# Side-chain swaps in a minibinder against Crh

The target is the HPr-like protein Crh from Oscillospiraceae.

Target sequence: MIRVKITDRNGLHARPAGLVTSIAQAYPGEVFLEKGHERCNAKNIFAVMALEAEYGDFVNVIACGKNSEKIEKEIEKAIQGFDEASSGERSF

Starting binder sequence: MDRDLTEFAKKAYKKIKEAAEKGDPDAVKKLIEEIAEELEDKVPEEEKEIYEKGIKDLKKEFGS

Predicted starting complex, target first:
Amino acid sequence: MIRVKITDRNGLHARPAGLVTSIAQAYPGEVFLEKGHERCNAKNIFAVMALEAEYGDFVNVIACGKNSEKIEKEIEKAIQGFDEASSGERSF
Amino acid sequence: MDRDLTEFAKKAYKKIKEAAEKGDPDAVKKLIEEIAEELEDKVPEEEKEIYEKGIKDLKKEFGS
Repeated sequence: MIRVKITDRNGLHARPAGLVTSIAQAYPGEVFLEKGHERCNAKNIFAVMALEAEYGDFVNVIACGKNSEKIEKEIEKAIQGFDEASSGERSF
Repeated sequence: MDRDLTEFAKKAYKKIKEAAEKGDPDAVKKLIEEIAEELEDKVPEEEKEIYEKGIKDLKKEFGS
């Protein structure tokens, strides 16, 4: 499980929701998004958008199964619109 | 475009959930059918499969 901050000013809108859902549907295990006490199946694009994750919110990404950490990280990138340009972790 | 699809999808899910909570399976079925029809014009071709699966899952979760 990883906790992801929503950095897209439009929140978890249709474009990132589609990317998240595509990643989740290709993963054989279960994938959930959780905001507070509200949880949804990340394999259903309607449920993902209906979570109403907005700019500045925090969402937990929960993948169950093999390589869960890798899938959770890929979903984080999809949610944040590949915010790697601002990350210094590679260029230190 | 993307904003319109986002707002449509949010409203659609909420309407279906609300109808299901009222115990109105005919309204649920009708709403899902109307939403599937409208999505044909709103969803890019490359994304249609994801939304079609979403409709199927809505029928399974909330359908009678």

Every structure here is modelled, and every verdict on binding is a prediction from the modelled interface, not a measurement.

## Step 1

Q: Tighter or looser binding after swapping binder aspartate 2 to asparagine?

A: Looser, by prediction, so the starting design remains the current lead. Asp2 hydrogen-bonds to target His13 and the Arg15 backbone, and rests against His13 and Ala14. Asn2 holds no steady contact, and the binder shifts, gaining contacts elsewhere but loosening its hold on this patch. The negative charge probably suits the backbone NH groups at the start of the target helix.

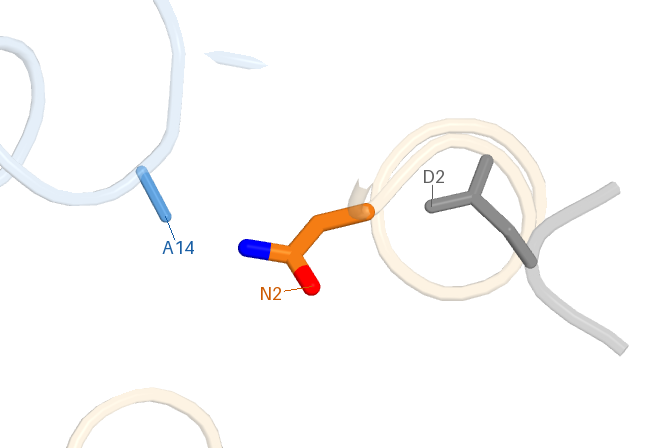
Aspartate 2 to asparagine near target Ala14, with the old binder overlaid on the new pose, the old side chain gray, the new one orange and the target blue. Here and below, any dashes link polar atoms that lie close in one sampled model; the text follows the consensus of the predictions, so the two can differ.

## Step 2

Q: How does binding shift, if at all, on swapping binder aspartate 2 to asparagine, arginine 3 to valine and tyrosine 51 to phenylalanine?

A: Predicted binding shifts downward, and none is kept. Position 2 again loses its contacts, while position 3 has no lasting ones either way. Tyr51 touches target Ile45, Phe46 and Met49, but Phe51 reaches only Phe46. Losing Asp2 may be enough to explain the drop, and the other swaps cannot be judged separately.

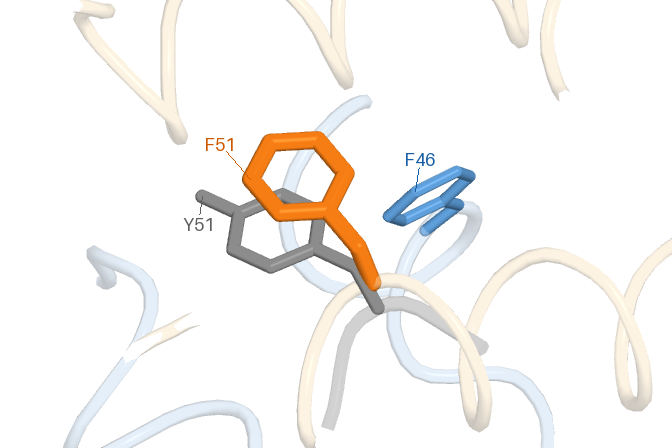
Tyrosine 51 to phenylalanine beside target Phe46, with the old binder overlaid on the new pose.

## Step 3

Q: Where does swapping binder lysine 53 to threonine land relative to the current lead?

A: On par in the prediction, so Lys53 stays. Both side chains lie against target Gln25, a contact that apparently needs neither lysine's length nor its charge.

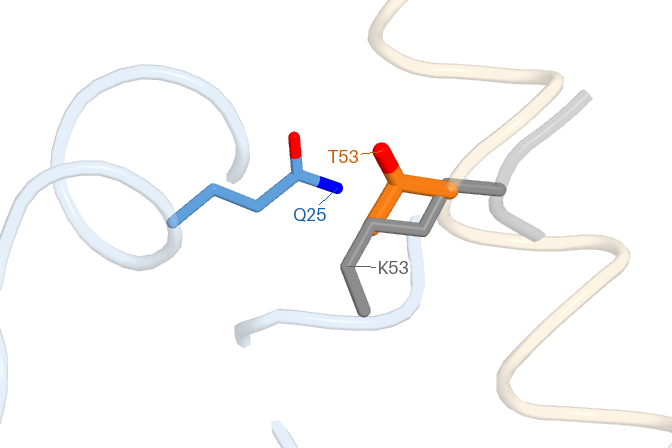
Lysine 53 to threonine beside target Gln25.

## Step 4

Q: Is swapping binder lysine 10 to glutamate worth it?

A: Probably not; binding is predicted to fall, and the swap is dropped. Both residues touch target Met49 and Glu52, but Glu10 gives up a salt bridge to target Glu54 and brings a negative charge close to Glu52. Repulsion from this acidic patch is a likely cause.

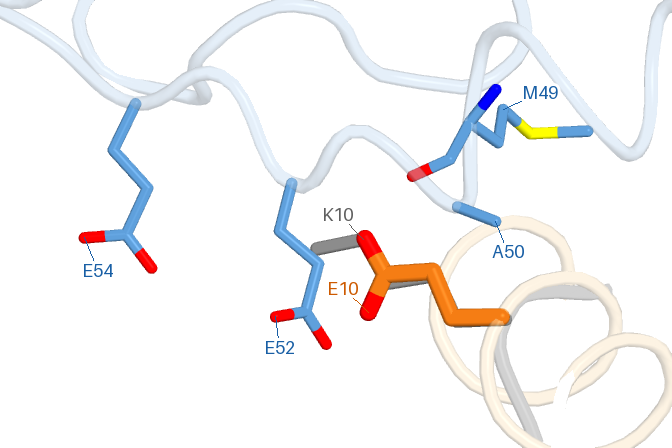
Lysine 10 to glutamate among target Met49, Ala50, Glu52 and Glu54.

## Step 5

Q: Does swapping binder isoleucine 55 to valine reduce affinity?

A: No, predicted affinity stays about level, and Ile55 is retained. Valine is one carbon smaller but still offers a hydrophobic surface to target Phe46.

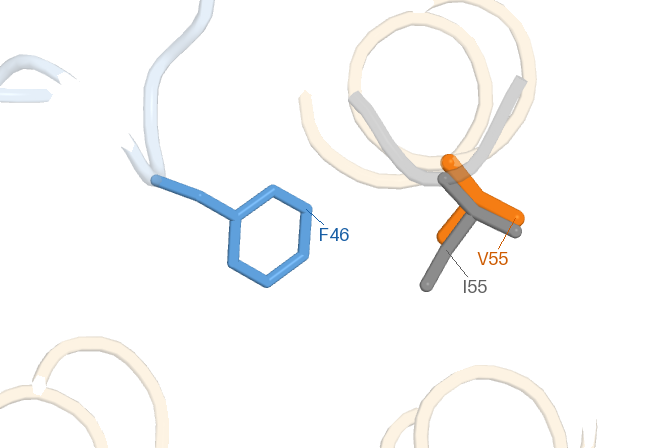
Isoleucine 55 to valine beside target Phe46.

## Step 6

Q: Tighter or looser binding after swapping binder glycine 54 to serine?

A: Tighter, by prediction, and Ser54 joins the current lead. Gly54, in helix 3, only grazes target Asn44 and Phe46. Serine settles against both and hydrogen-bonds to target Gln25 and the Ile45 backbone. The backbone of binder Ile50 also gains a bond to Gln25, though binder Tyr51 loses touch with target Met49. A small hydroxyl-bearing side chain seems to fill a gap lined with polar partners.

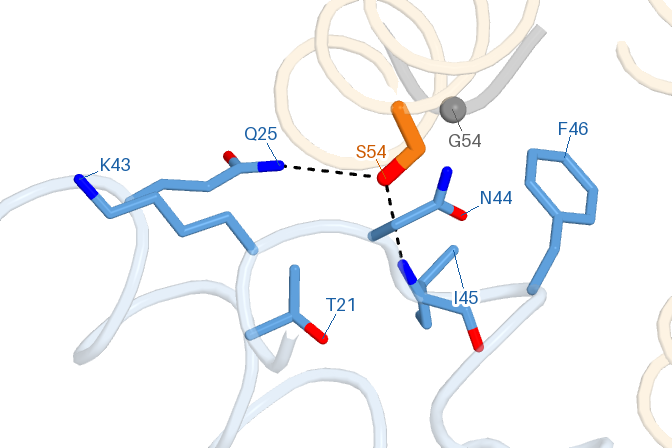
Glycine 54 to serine among target Gln25, Asn44, Ile45 and Phe46.

## Step 7

Q: How does binding shift, if at all, on swapping binder lysine 56 to glutamate?

A: Predicted binding hardly shifts, so Lys56 stays. Neither residue engages the target steadily, which probably explains why the charge reversal is tolerated.

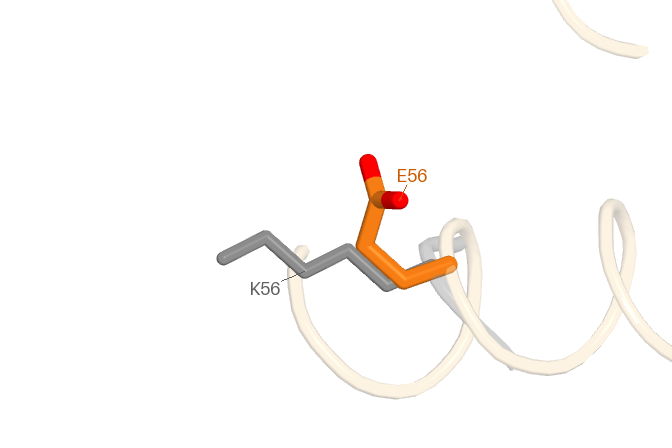
Lysine 56 to glutamate, with no target residue near enough to draw.

## Step 8

Q: Where does swapping binder aspartate 57 to glutamate land relative to the current lead?

A: Above it in the prediction, and Glu57 is carried forward. Asp57 touches and hydrogen-bonds to target Asn44. Glu57 bonds to target Asn41 instead and lies along Lys43 and Asn44, while binder Ser54 adds a bond to the Lys43 backbone and contact with target Ile45. The charge is unchanged, so the longer reach is the likely benefit.

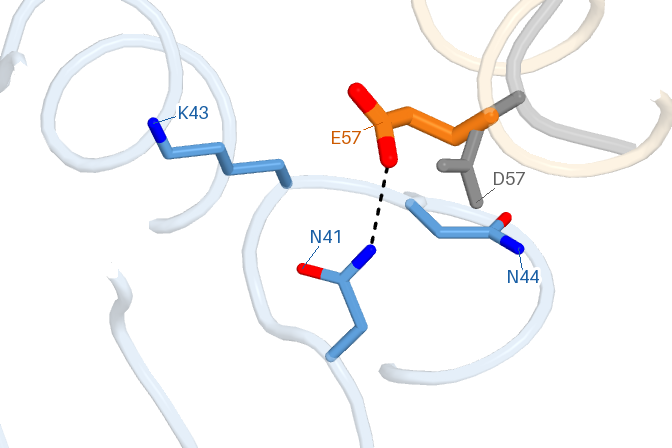
Aspartate 57 to glutamate beside target Asn41, Lys43 and Asn44.

## Step 9

Q: Is swapping binder isoleucine 50 to valine worth it?

A: Not for binding; no real change is expected, and Ile50 stays. Both residues meet target Thr21 and Ser22. The hydrogen bond to target Gln25 comes from the binder's backbone and survives the swap.

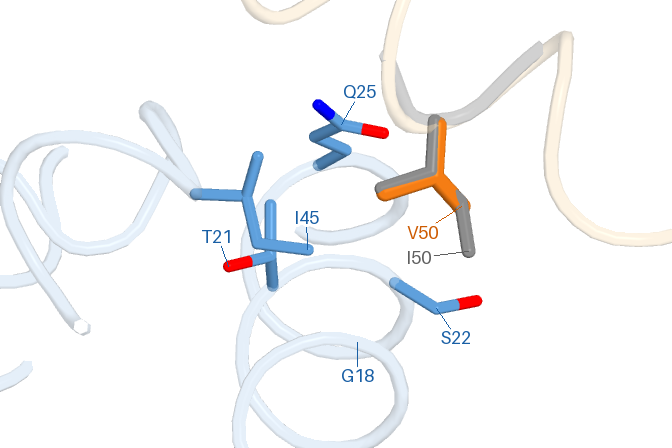
Isoleucine 50 to valine near target Thr21, Ser22 and Gln25.

## Step 10

Q: Does swapping binder tyrosine 13 to leucine reduce affinity?

A: Yes, predicted affinity falls sharply, so Tyr13 stays. From helix 1, tyrosine spans target Phe46, Ala47 and Ala50, whereas leucine reaches only Ala47. The salt bridge from binder Lys14 to target Glu52 also disappears. Hydrophobicity alone seems a poor substitute for the broad ring.

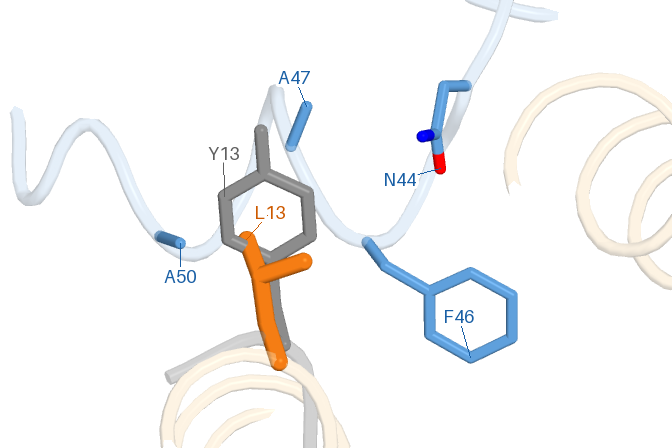
Tyrosine 13 to leucine among target Asn44, Phe46, Ala47 and Ala50.

## Step 11

Q: Tighter or looser binding after swapping binder isoleucine 16 to valine?

A: Tighter, by prediction, and Val16 enters the current lead. Neither residue makes a steady contact with the target from this spot in helix 1, so the contacts do not explain the gain.

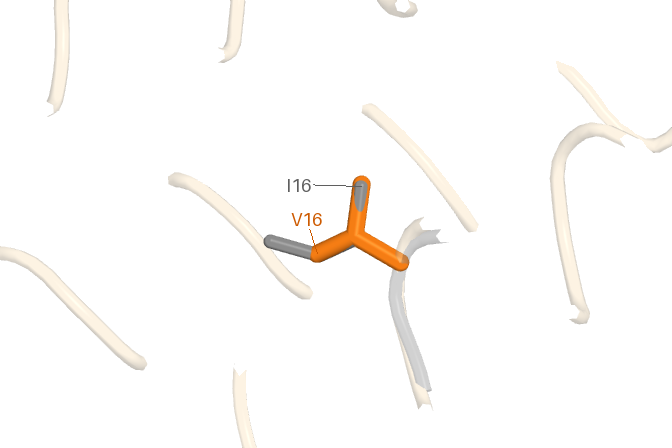
Isoleucine 16 to valine, with no target residue near enough to draw.

## Step 12

Q: How does binding shift, if at all, on swapping binder tyrosine 13 to lysine?

A: Predicted binding shifts steeply downward, and the swap is discarded. Lysine still touches target Ala47 and Ala50 but misses Phe46, and binder Lys14 again loses its salt bridge. Both replacements for Tyr13 give up Phe46, suggesting that contact between the two aromatic residues matters.

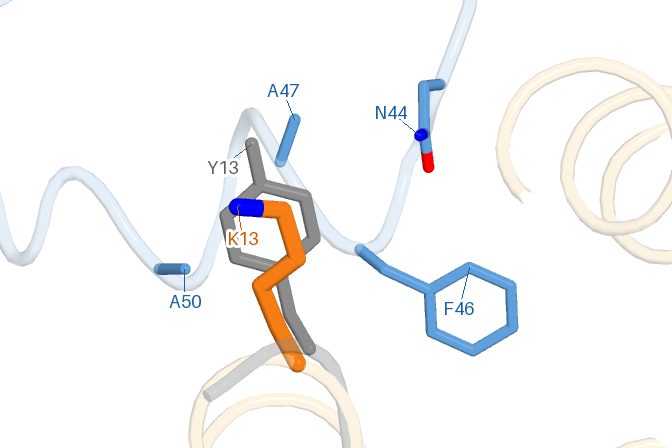
Tyrosine 13 to lysine among target Asn44, Phe46, Ala47 and Ala50.

## Step 13

Q: Where does swapping binder isoleucine 55 to valine land, now that the current lead carries Val16, Ser54 and Glu57?

A: On par again in the prediction, so Ile55 stays. Either side chain reaches target Phe46, and the extra carbon still appears to matter little.

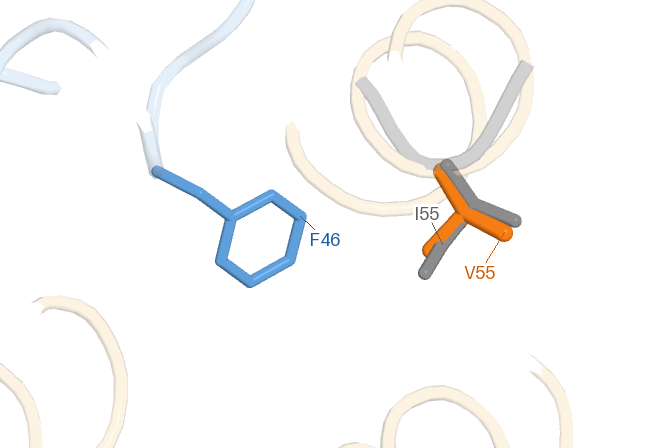
Isoleucine 55 to valine next to target Phe46.

## Step 14

Q: Is it worth swapping binder methionine 1 to serine, alanine 9 to serine and lysine 14 to phenylalanine together?

A: Probably, yes. A gain in binding is predicted, and all three are kept. Position 1 has no stable contact before or after, and Ser9 sits against target Phe46 and Met49 as Ala9 does. Phe14 trades the salt bridge with target Glu52 for packing against Ala50 and Glu52. That added surface may help, but no single swap can be credited.

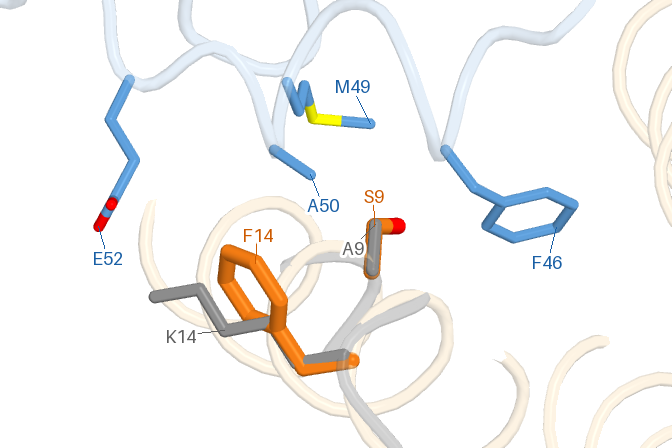
Alanine 9 to serine and lysine 14 to phenylalanine, with target Phe46, Met49, Ala50 and Glu52.

## Step 15

Q: Does swapping binder leucine 58 to phenylalanine reduce affinity?

A: Yes, it reduces predicted affinity, so Leu58 stays. Both residues touch target Phe46, leaving the cause unclear from contacts alone. The larger, stiffer ring may fit less well among the binder side chains gathered there.

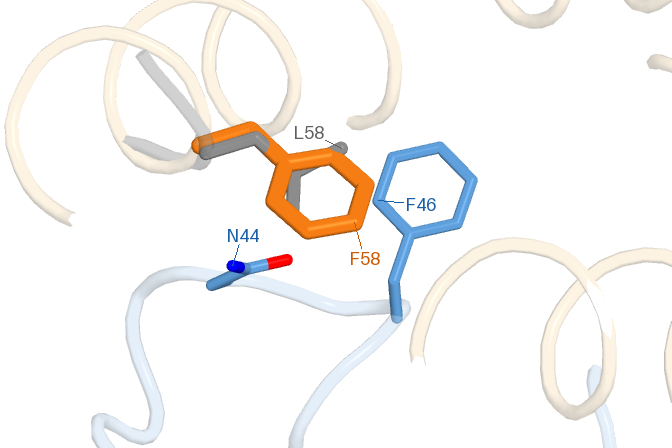
Leucine 58 to phenylalanine beside target Asn44 and Phe46.

## Step 16

Q: Tighter or looser binding after swapping binder lysine 10 to alanine?

A: Neither, really, by prediction, and Lys10 stays. In the current lead it rests on target Met49 and Glu52 without a salt bridge, while alanine only brushes Met49 and Ala50. Read alongside step 4, this suggests that avoiding a negative charge here matters more than keeping lysine.

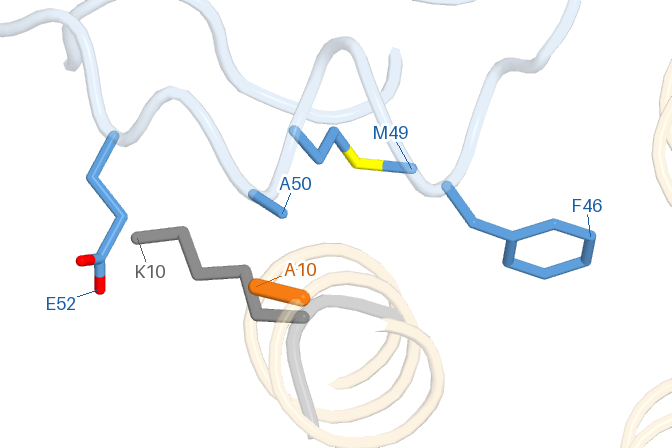
Lysine 10 to alanine near target Phe46, Met49, Ala50 and Glu52.

## Step 17

Q: How does binding shift, if at all, on swapping binder isoleucine 50 to threonine?

A: No clear shift is predicted, so Ile50 remains. Threonine loses contact with target Ser22 but keeps Thr21 and the backbone hydrogen bond to Gln25. As with valine, a smaller branched residue seems sufficient.

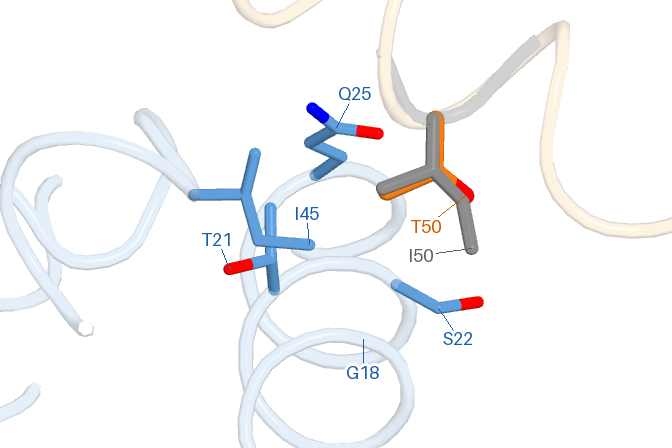
Isoleucine 50 to threonine near target Thr21, Ser22 and Gln25.

## What Crh wants from a binder

The best design comes from step 14 and carries Ser1, Ser9, Phe14, Val16, Ser54 and Glu57. It is predicted to bind far better than the start, with a confidently modelled interface.

Final binder sequence: SDRDLTEFSKKAYFKVKEAAEKGDPDAVKKLIEEIAEELEDKVPEEEKEIYEKSIKELKKEFGS

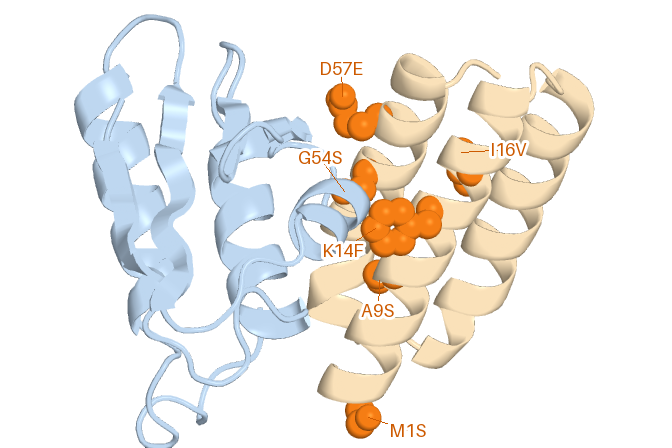
The final complex, with the target pale blue, the binder pale orange and side chains that differ from the start as orange spheres.

The predictions favor a largely hydrophobic cradle around target Phe46, formed by binder Ser9, Tyr13, Ile35, Leu39, Tyr51, Ile55 and Leu58. Within it, they strongly prefer the aromatic tyrosine at 13 to leucine or lysine, and they favor leucine over phenylalanine at 58.

Around the cradle, they favor well-placed polar groups: a charged Asp2 for target His13 and the Arg15 backbone, a small Ser54 for target Gln25 and the Lys43 and Ile45 backbones, and a long Glu57 for target Asn41. Binder Ser1, Ser9 and Phe14 are supported only as a group, and Val16 helps for reasons the contacts do not reveal.

Binder positions 50, 53, 55 and 56 tolerate the swaps tried. The predictions weigh against losing the ring at 13, removing the charge at 2, adding bulk at 58, or putting an acid at 10 beside target Glu52.